Biochemist: The target is a phage protein from Gammaproteobacteria, or possibly one domain of it: MNQSTINETIRSHIAKFAKQEGLKVAWPNMPFNDINDPYLQLHIMPATTQNIGLSLDMPIFRGVIQVNVVGKSGSGDSPLTGIADRLSEYLSNGLSWTDCLYLNDEPSIFPAIQDGANYTIPIRTAYRCDTIR

The starting design is a 93-residue minibinder: SEALLREFIRRLLEAIDRLGNPRMRRVLRRLLRELERELRAAPEITEEVVKEAFKAFMRRLNRAYHEAGIPPPGELYDAMAQIAEEYIEAINN

Where do they meet?

Structural biologist: Binder helices 3 and 4 and their connecting loop lie against the target's loops around I52 to M58, G94 to D99 and I132, and strand residues including Y102, R128 and D130. All structures and binding outcomes here are computed, with no measured affinities behind them.

Biochemist: Binder K55 hydrogen-bonds to the backbone of target L56 and R133, and both K55 and binder R59 lean on target I132. Can you tell me whether K55->R/R59->Y damages the interface?

Structural biologist: Yes, predicted binding suffers, and we keep the starting design. The variant has no reliable placement on the target, so contacts can't tell us which mutation is responsible.

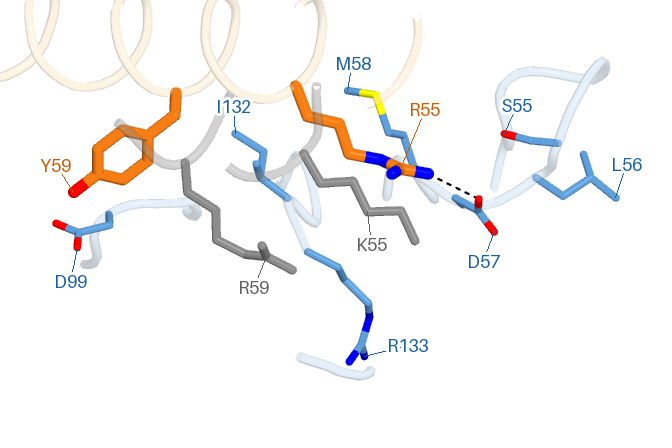
K55->R/R59->Y near target L56, I132 and R133, with old side chains gray, new ones orange and target residues blue. Each close-up shows one of several predicted models, with close polar atoms joined by dashes; some don't hold up in repeat predictions, and the text doesn't count them.

Biochemist: Binder K51 hydrogen-bonds to the backbone of target S55, and binder M58 rests against the target's own M58. True or false: K51->Y/M58->L binds less tightly than the start.

Structural biologist: True, far less tightly in the prediction, and the binding geometry is uncertain. A rigid ring may not replace lysine's flexible reach, or branched leucine may fit worse than methionine.

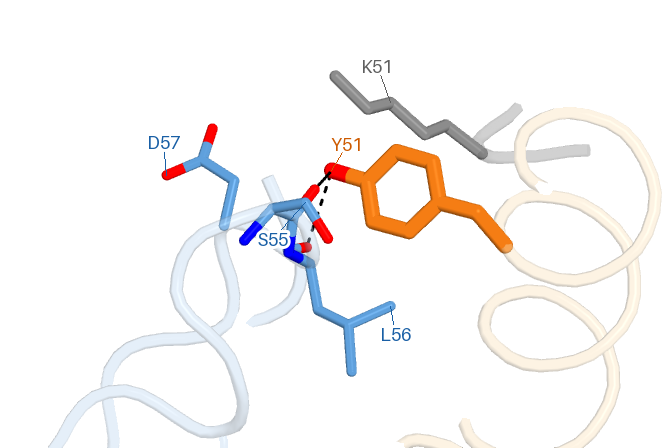
K51->Y beside target S55, L56 and D57.

Biochemist: Binder N62 touches target D99, while binder Q82 only grazes target I52. Any penalty from N62->Q/Q82->R?

Structural biologist: None; it's a predicted bonus, and this becomes the best design so far. Q62 keeps that contact, adds target I132 and hydrogen-bonds to the backbone of target D130. Binder R63 now meets target D99 too, while R82 remains peripheral. Glutamine's extra methylene plausibly supplies the reach, though the mutations aren't separated.

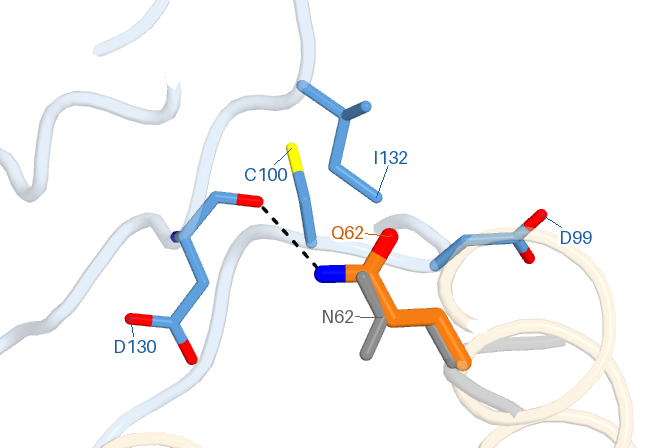
N62->Q among target D99, C100, D130 and I132.

Biochemist: Binder I88 just brushes target S55 and L56. Assess whether I88->K damages binding.

Structural biologist: It does; computed binding falls sharply, with no dependable pose. So light a contact hardly explains that. Perhaps isoleucine supports the binder's own helix packing, or a charge is unwelcome beside target L56.

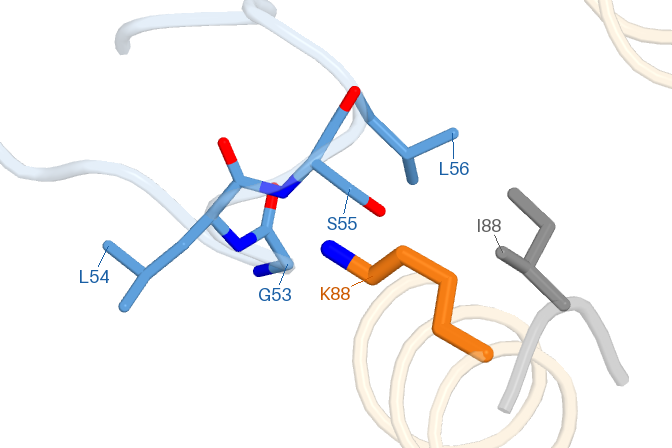
I88->K, overlaid on the earlier design's pose, near target G53, L54, S55 and L56.

Biochemist: Binder K55 still bonds to the backbone of target L56 and, like binder R59, contacts target I132. Would K55->L/R59->Q harm the interface?

Structural biologist: Yes, binding likely suffers badly, and the model can't settle on an arrangement. Leucine's side chain cannot donate a hydrogen bond, and both mutations remove positive charge near target D57 and D99. Either could matter.

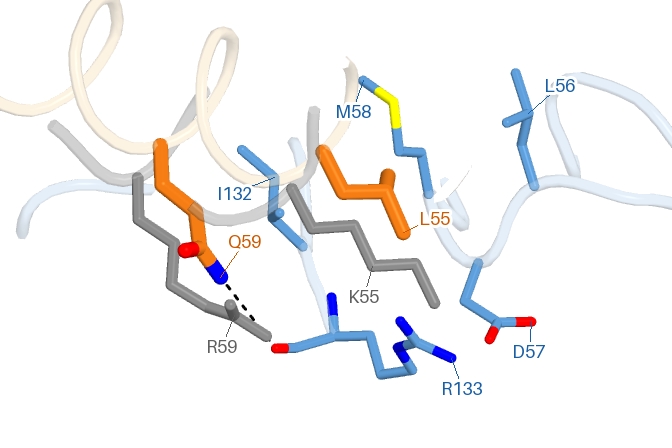
K55->L/R59->Q near target L56, D57, M58 and I132.

Biochemist: Binder H66 hydrogen-bonds to target S96 and the backbone of T98, and lies against D99. Pair it with binder K55, on target L56 and I132. True or false: K55->V/H66->Y weakens binding relative to the best design so far.

Structural biologist: True, the predicted loss is large, again without a trustworthy pose. Valine lacks lysine's reach and amino group, and tyrosine cannot copy histidine's bonding geometry, so two polar anchors may go at once.

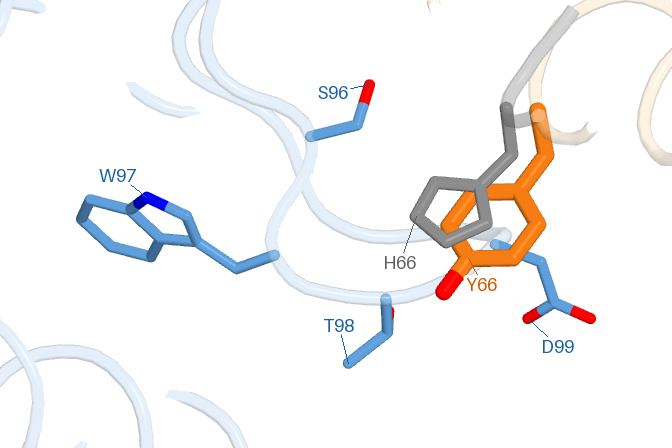
H66->Y beside target S96, W97, T98 and D99.

Biochemist: Binder Y77 contacts target M58, I60 and D130 and bonds to the backbone of T131, while binder H66 holds the target's S96 loop. Is there a cost to H66->T/Y77->F?

Structural biologist: Yes, a predicted penalty. T66 bonds to target D99 but gives up S96 and T98, and F77 retains only target D130. Binder Q62 and R63 also lose their packing on target D99. Threonine is probably too short, and phenylalanine lacks the bonding hydroxyl.

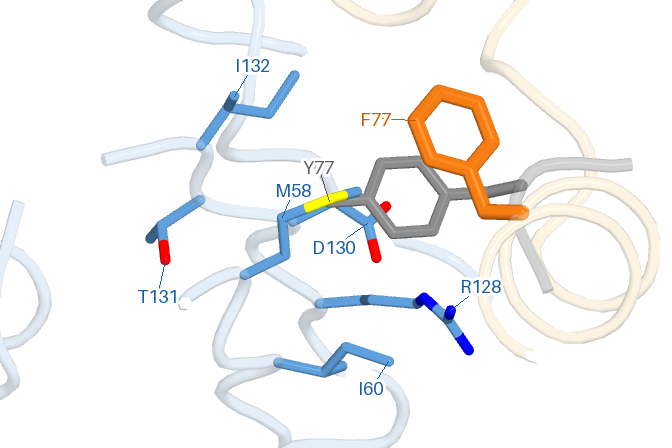
Y77->F near target M58, I60, D130 and T131.

Biochemist: Binder P71, in the loop, sits on target G94 and Y102. Assess whether P71->Y hurts binding.

Structural biologist: It doesn't; modelled binding is stable, and without a gain we keep proline. Y71 retains both contacts, reaches target N104 and hydrogen-bonds to N93. Those additions may just offset losing proline's rigidity.

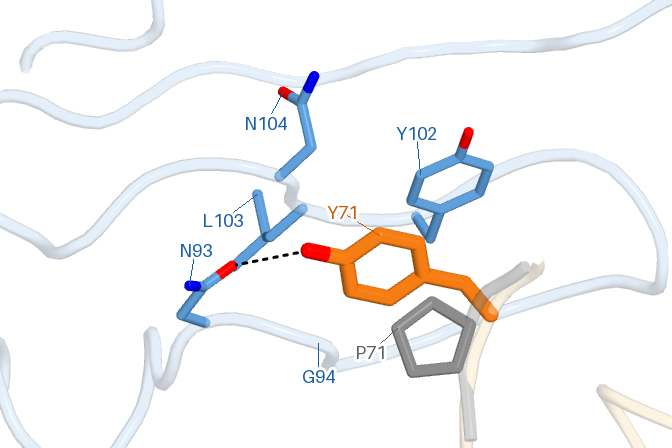
P71->Y near target N93, G94, Y102 and N104.

Biochemist: Binder A81, on helix 4, nestles against target I52. Can you say whether A81->N damages the interface?

Structural biologist: Yes, binding likely suffers. N81 still touches target I52, but other contacts shuffle: binder K55 shifts its packing from target L56 to M58, binder Y77 loses target M58, and binder P71 loses target Y102, although binder E85 gains contacts. A larger, polar group probably sits poorly on this hydrophobic patch.

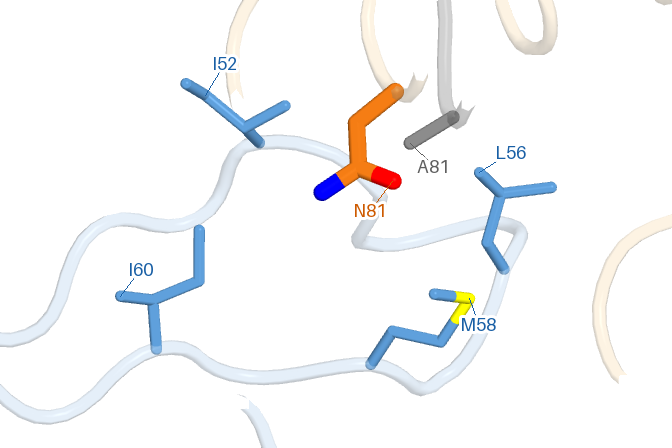
A81->N among target I52, L56, M58 and I60.

Biochemist: Binder F54 covers target L56 and M58, and binder I88 skims target S55 and L56. True or false: F54->Y/I88->L binds less tightly than the best design so far.

Structural biologist: False; predicted binding is roughly equal, so neither is adopted. Y54 keeps both partners and L88 settles onto target L56. Binder D78 gains a salt bridge to target R62, while binder K55, H66 and P71 each lose a contact. Keeping an aromatic at 54 and a hydrophobe at 88 seems sufficient.

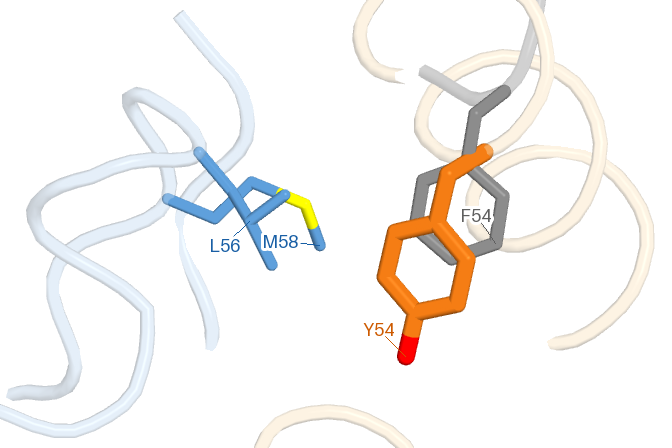
F54->Y against target L56 and M58.

Biochemist: Binder R82 has only glancing contact with target I52. Any penalty from R82->Y?

Structural biologist: None predicted, and no bonus either, so arginine stays. Tyrosine is just as marginal to target I52, suggesting that this position needs no particular charge.

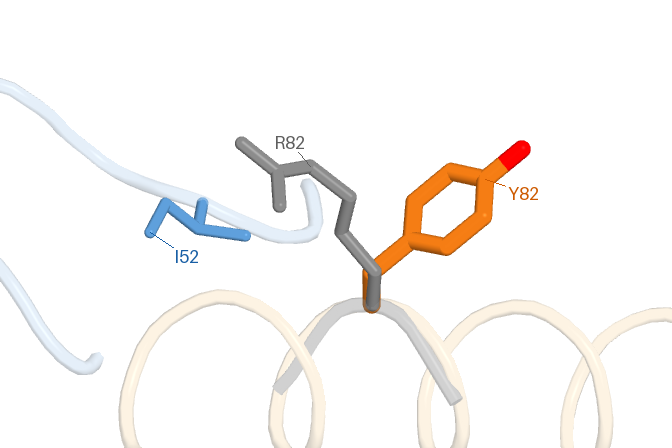
R82->Y near target I52.

Biochemist: Binder G74, at the start of helix 4, scarcely reaches target R128. Assess whether G74->P damages binding.

Structural biologist: It doesn't; computed binding improves, making this the best design so far. P74 now rests against target R128. The ring supplies surface that glycine lacks, and proline suits a helix's first turn, where it may steady the backbone.

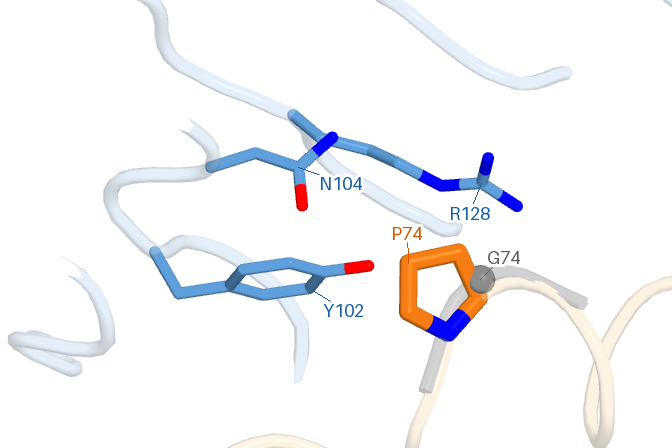
G74->P near target Y102, N104 and R128.

Biochemist: Binder E47 lightly touches target S55. Would E47->D harm the interface?

Structural biologist: No, binding likely holds, and we stay with glutamate. The shorter aspartate makes no lasting target contact, so the original touch was probably worth little.

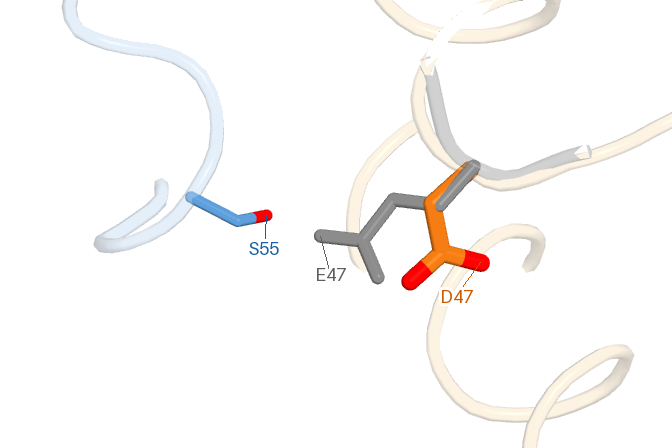
E47->D near target S55.

Biochemist: Binder M80 has no persistent target contact, while binder P71 lies on target G94 and Y102. True or false: P71->R/M80->L loosens binding.

Structural biologist: True, it is predicted to bind less tightly. R71 keeps both partners and adds a hydrogen bond to target N104, while L80 stays off the target, so contacts don't explain the loss. Since tyrosine was tolerated at 71, I'd suspect arginine's charge or altered internal packing at 80.

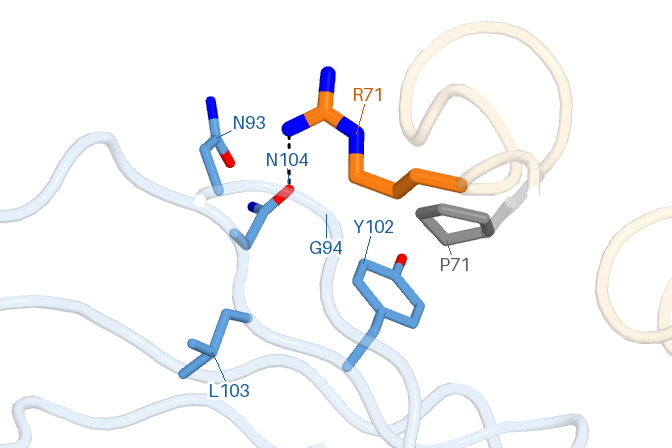
P71->R near target G94, Y102 and N104.

Biochemist: Binder H66 still bonds to target S96 and the backbone of T98, and touches D99. Any penalty from H66->Q alone?

Structural biologist: Yes, a predicted penalty. Q66 merely touches target T98, with both hydrogen bonds gone. Binder K55 loses its hold on target L56, which binder K51 now touches, and binder R63 loses a salt bridge to target D99. Polarity alone seems insufficient; histidine's ring probably positions its nitrogens to fit this loop.

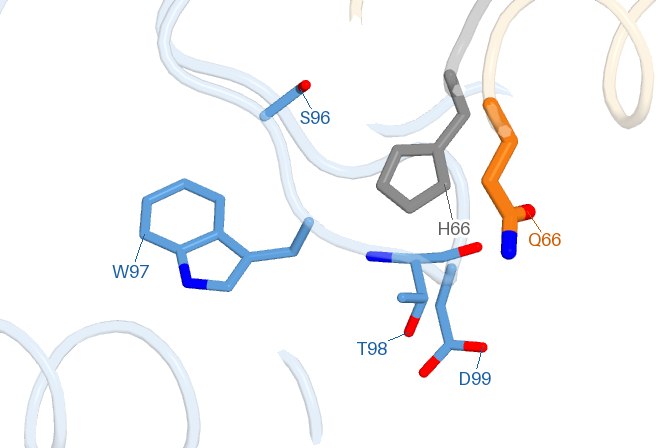
H66->Q beside target S96, T98 and D99.

Biochemist: Neither L61 nor E67 on binder helix 3 consistently contacts the target. Assess whether L61->M/E67->R damages binding.

Structural biologist: It doesn't; predicted binding improves, and this is now the best design so far. The contacts offer no explanation: neither new residue engages the target, binder Q62 leaves target I132, and binder R63 loses its salt bridge to target D99. Better core packing or a more favorable charge near that aspartate are guesses.

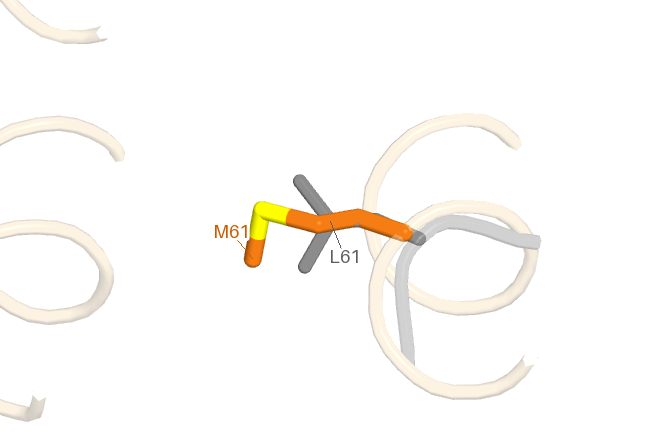
L61->M, with no target residue close enough to be drawn.

Biochemist: Binder Q62 touches target D99 and bonds to the backbone of D130, while binder R82 grazes target I52. Can you tell me whether Q62->R/R82->Q damages the interface?

Structural biologist: Yes, binding likely suffers. Binder R62 keeps those contacts, forms a salt bridge with target D99 and reaches C100 and I132, while Q82 remains marginal. But binder K55 loses both its bond and its packing with target L56. The long arginine may nudge helix 3 out of place, though it isn't tested alone.

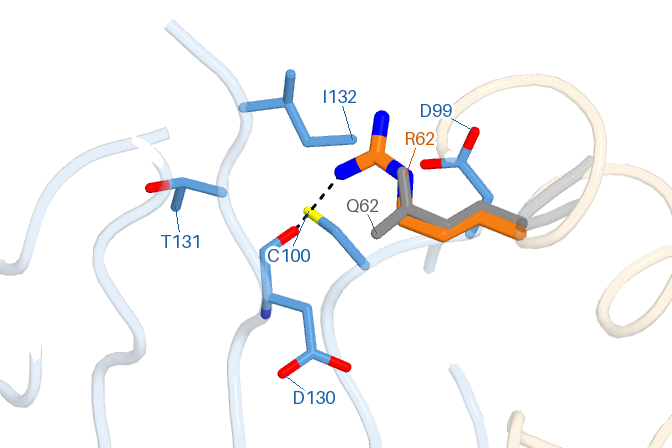
Q62->R among target D99, C100, D130 and I132.

Biochemist: Which design comes out best overall?

Structural biologist: The one carrying L61->M/N62->Q/E67->R/G74->P/Q82->R. Its modelled interface is confident, and it is predicted to bind far better than the start: SEALLREFIRRLLEAIDRLGNPRMRRVLRRLLRELERELRAAPEITEEVVKEAFKAFMRRMQRAYHRAGIPPPPELYDAMARIAEEYIEAINN

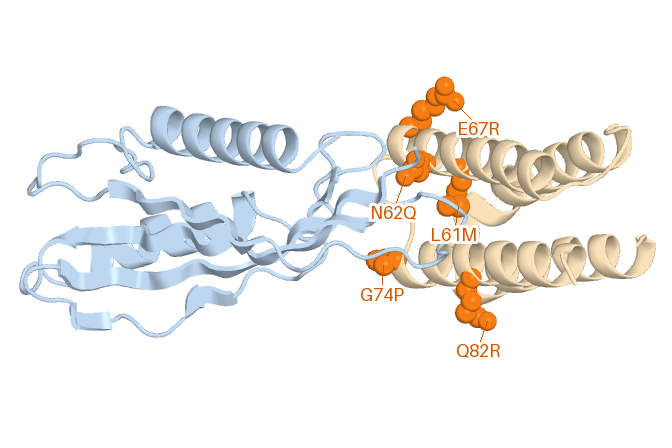
The final complex, with the target pale blue, the binder pale orange and side chains that differ from the start as orange spheres.

Biochemist: So what does this target want from a binder?

Structural biologist: The predictions favor hydrophobic cover for target I52, L56, M58 and I60: on the binder, an aromatic at 54, methionine at 58, tyrosine at 77 and a small alanine at 81, with a hydrophobe nearby at 88. Around that patch they favor hydrogen bonds to the target's backbone, from binder K51 to S55, K55 to L56, Q62 to D130 and H66 to T98, although of these only H66 is changed in isolation. Binder R59 covers target I132, binder E85 bonds to target S55, and binder P74 and D78 meet target R128, one by packing and the other by charge.

Binder positions 47 and 82 look tolerant, and 71 accepts proline or tyrosine. The predictions argue against asparagine at 81, lysine at 88 and replacing H66, and every pair that replaces K55 fares worse. They also caution against chasing extra contacts, since a new salt bridge or hydrogen bond can accompany weaker predicted binding.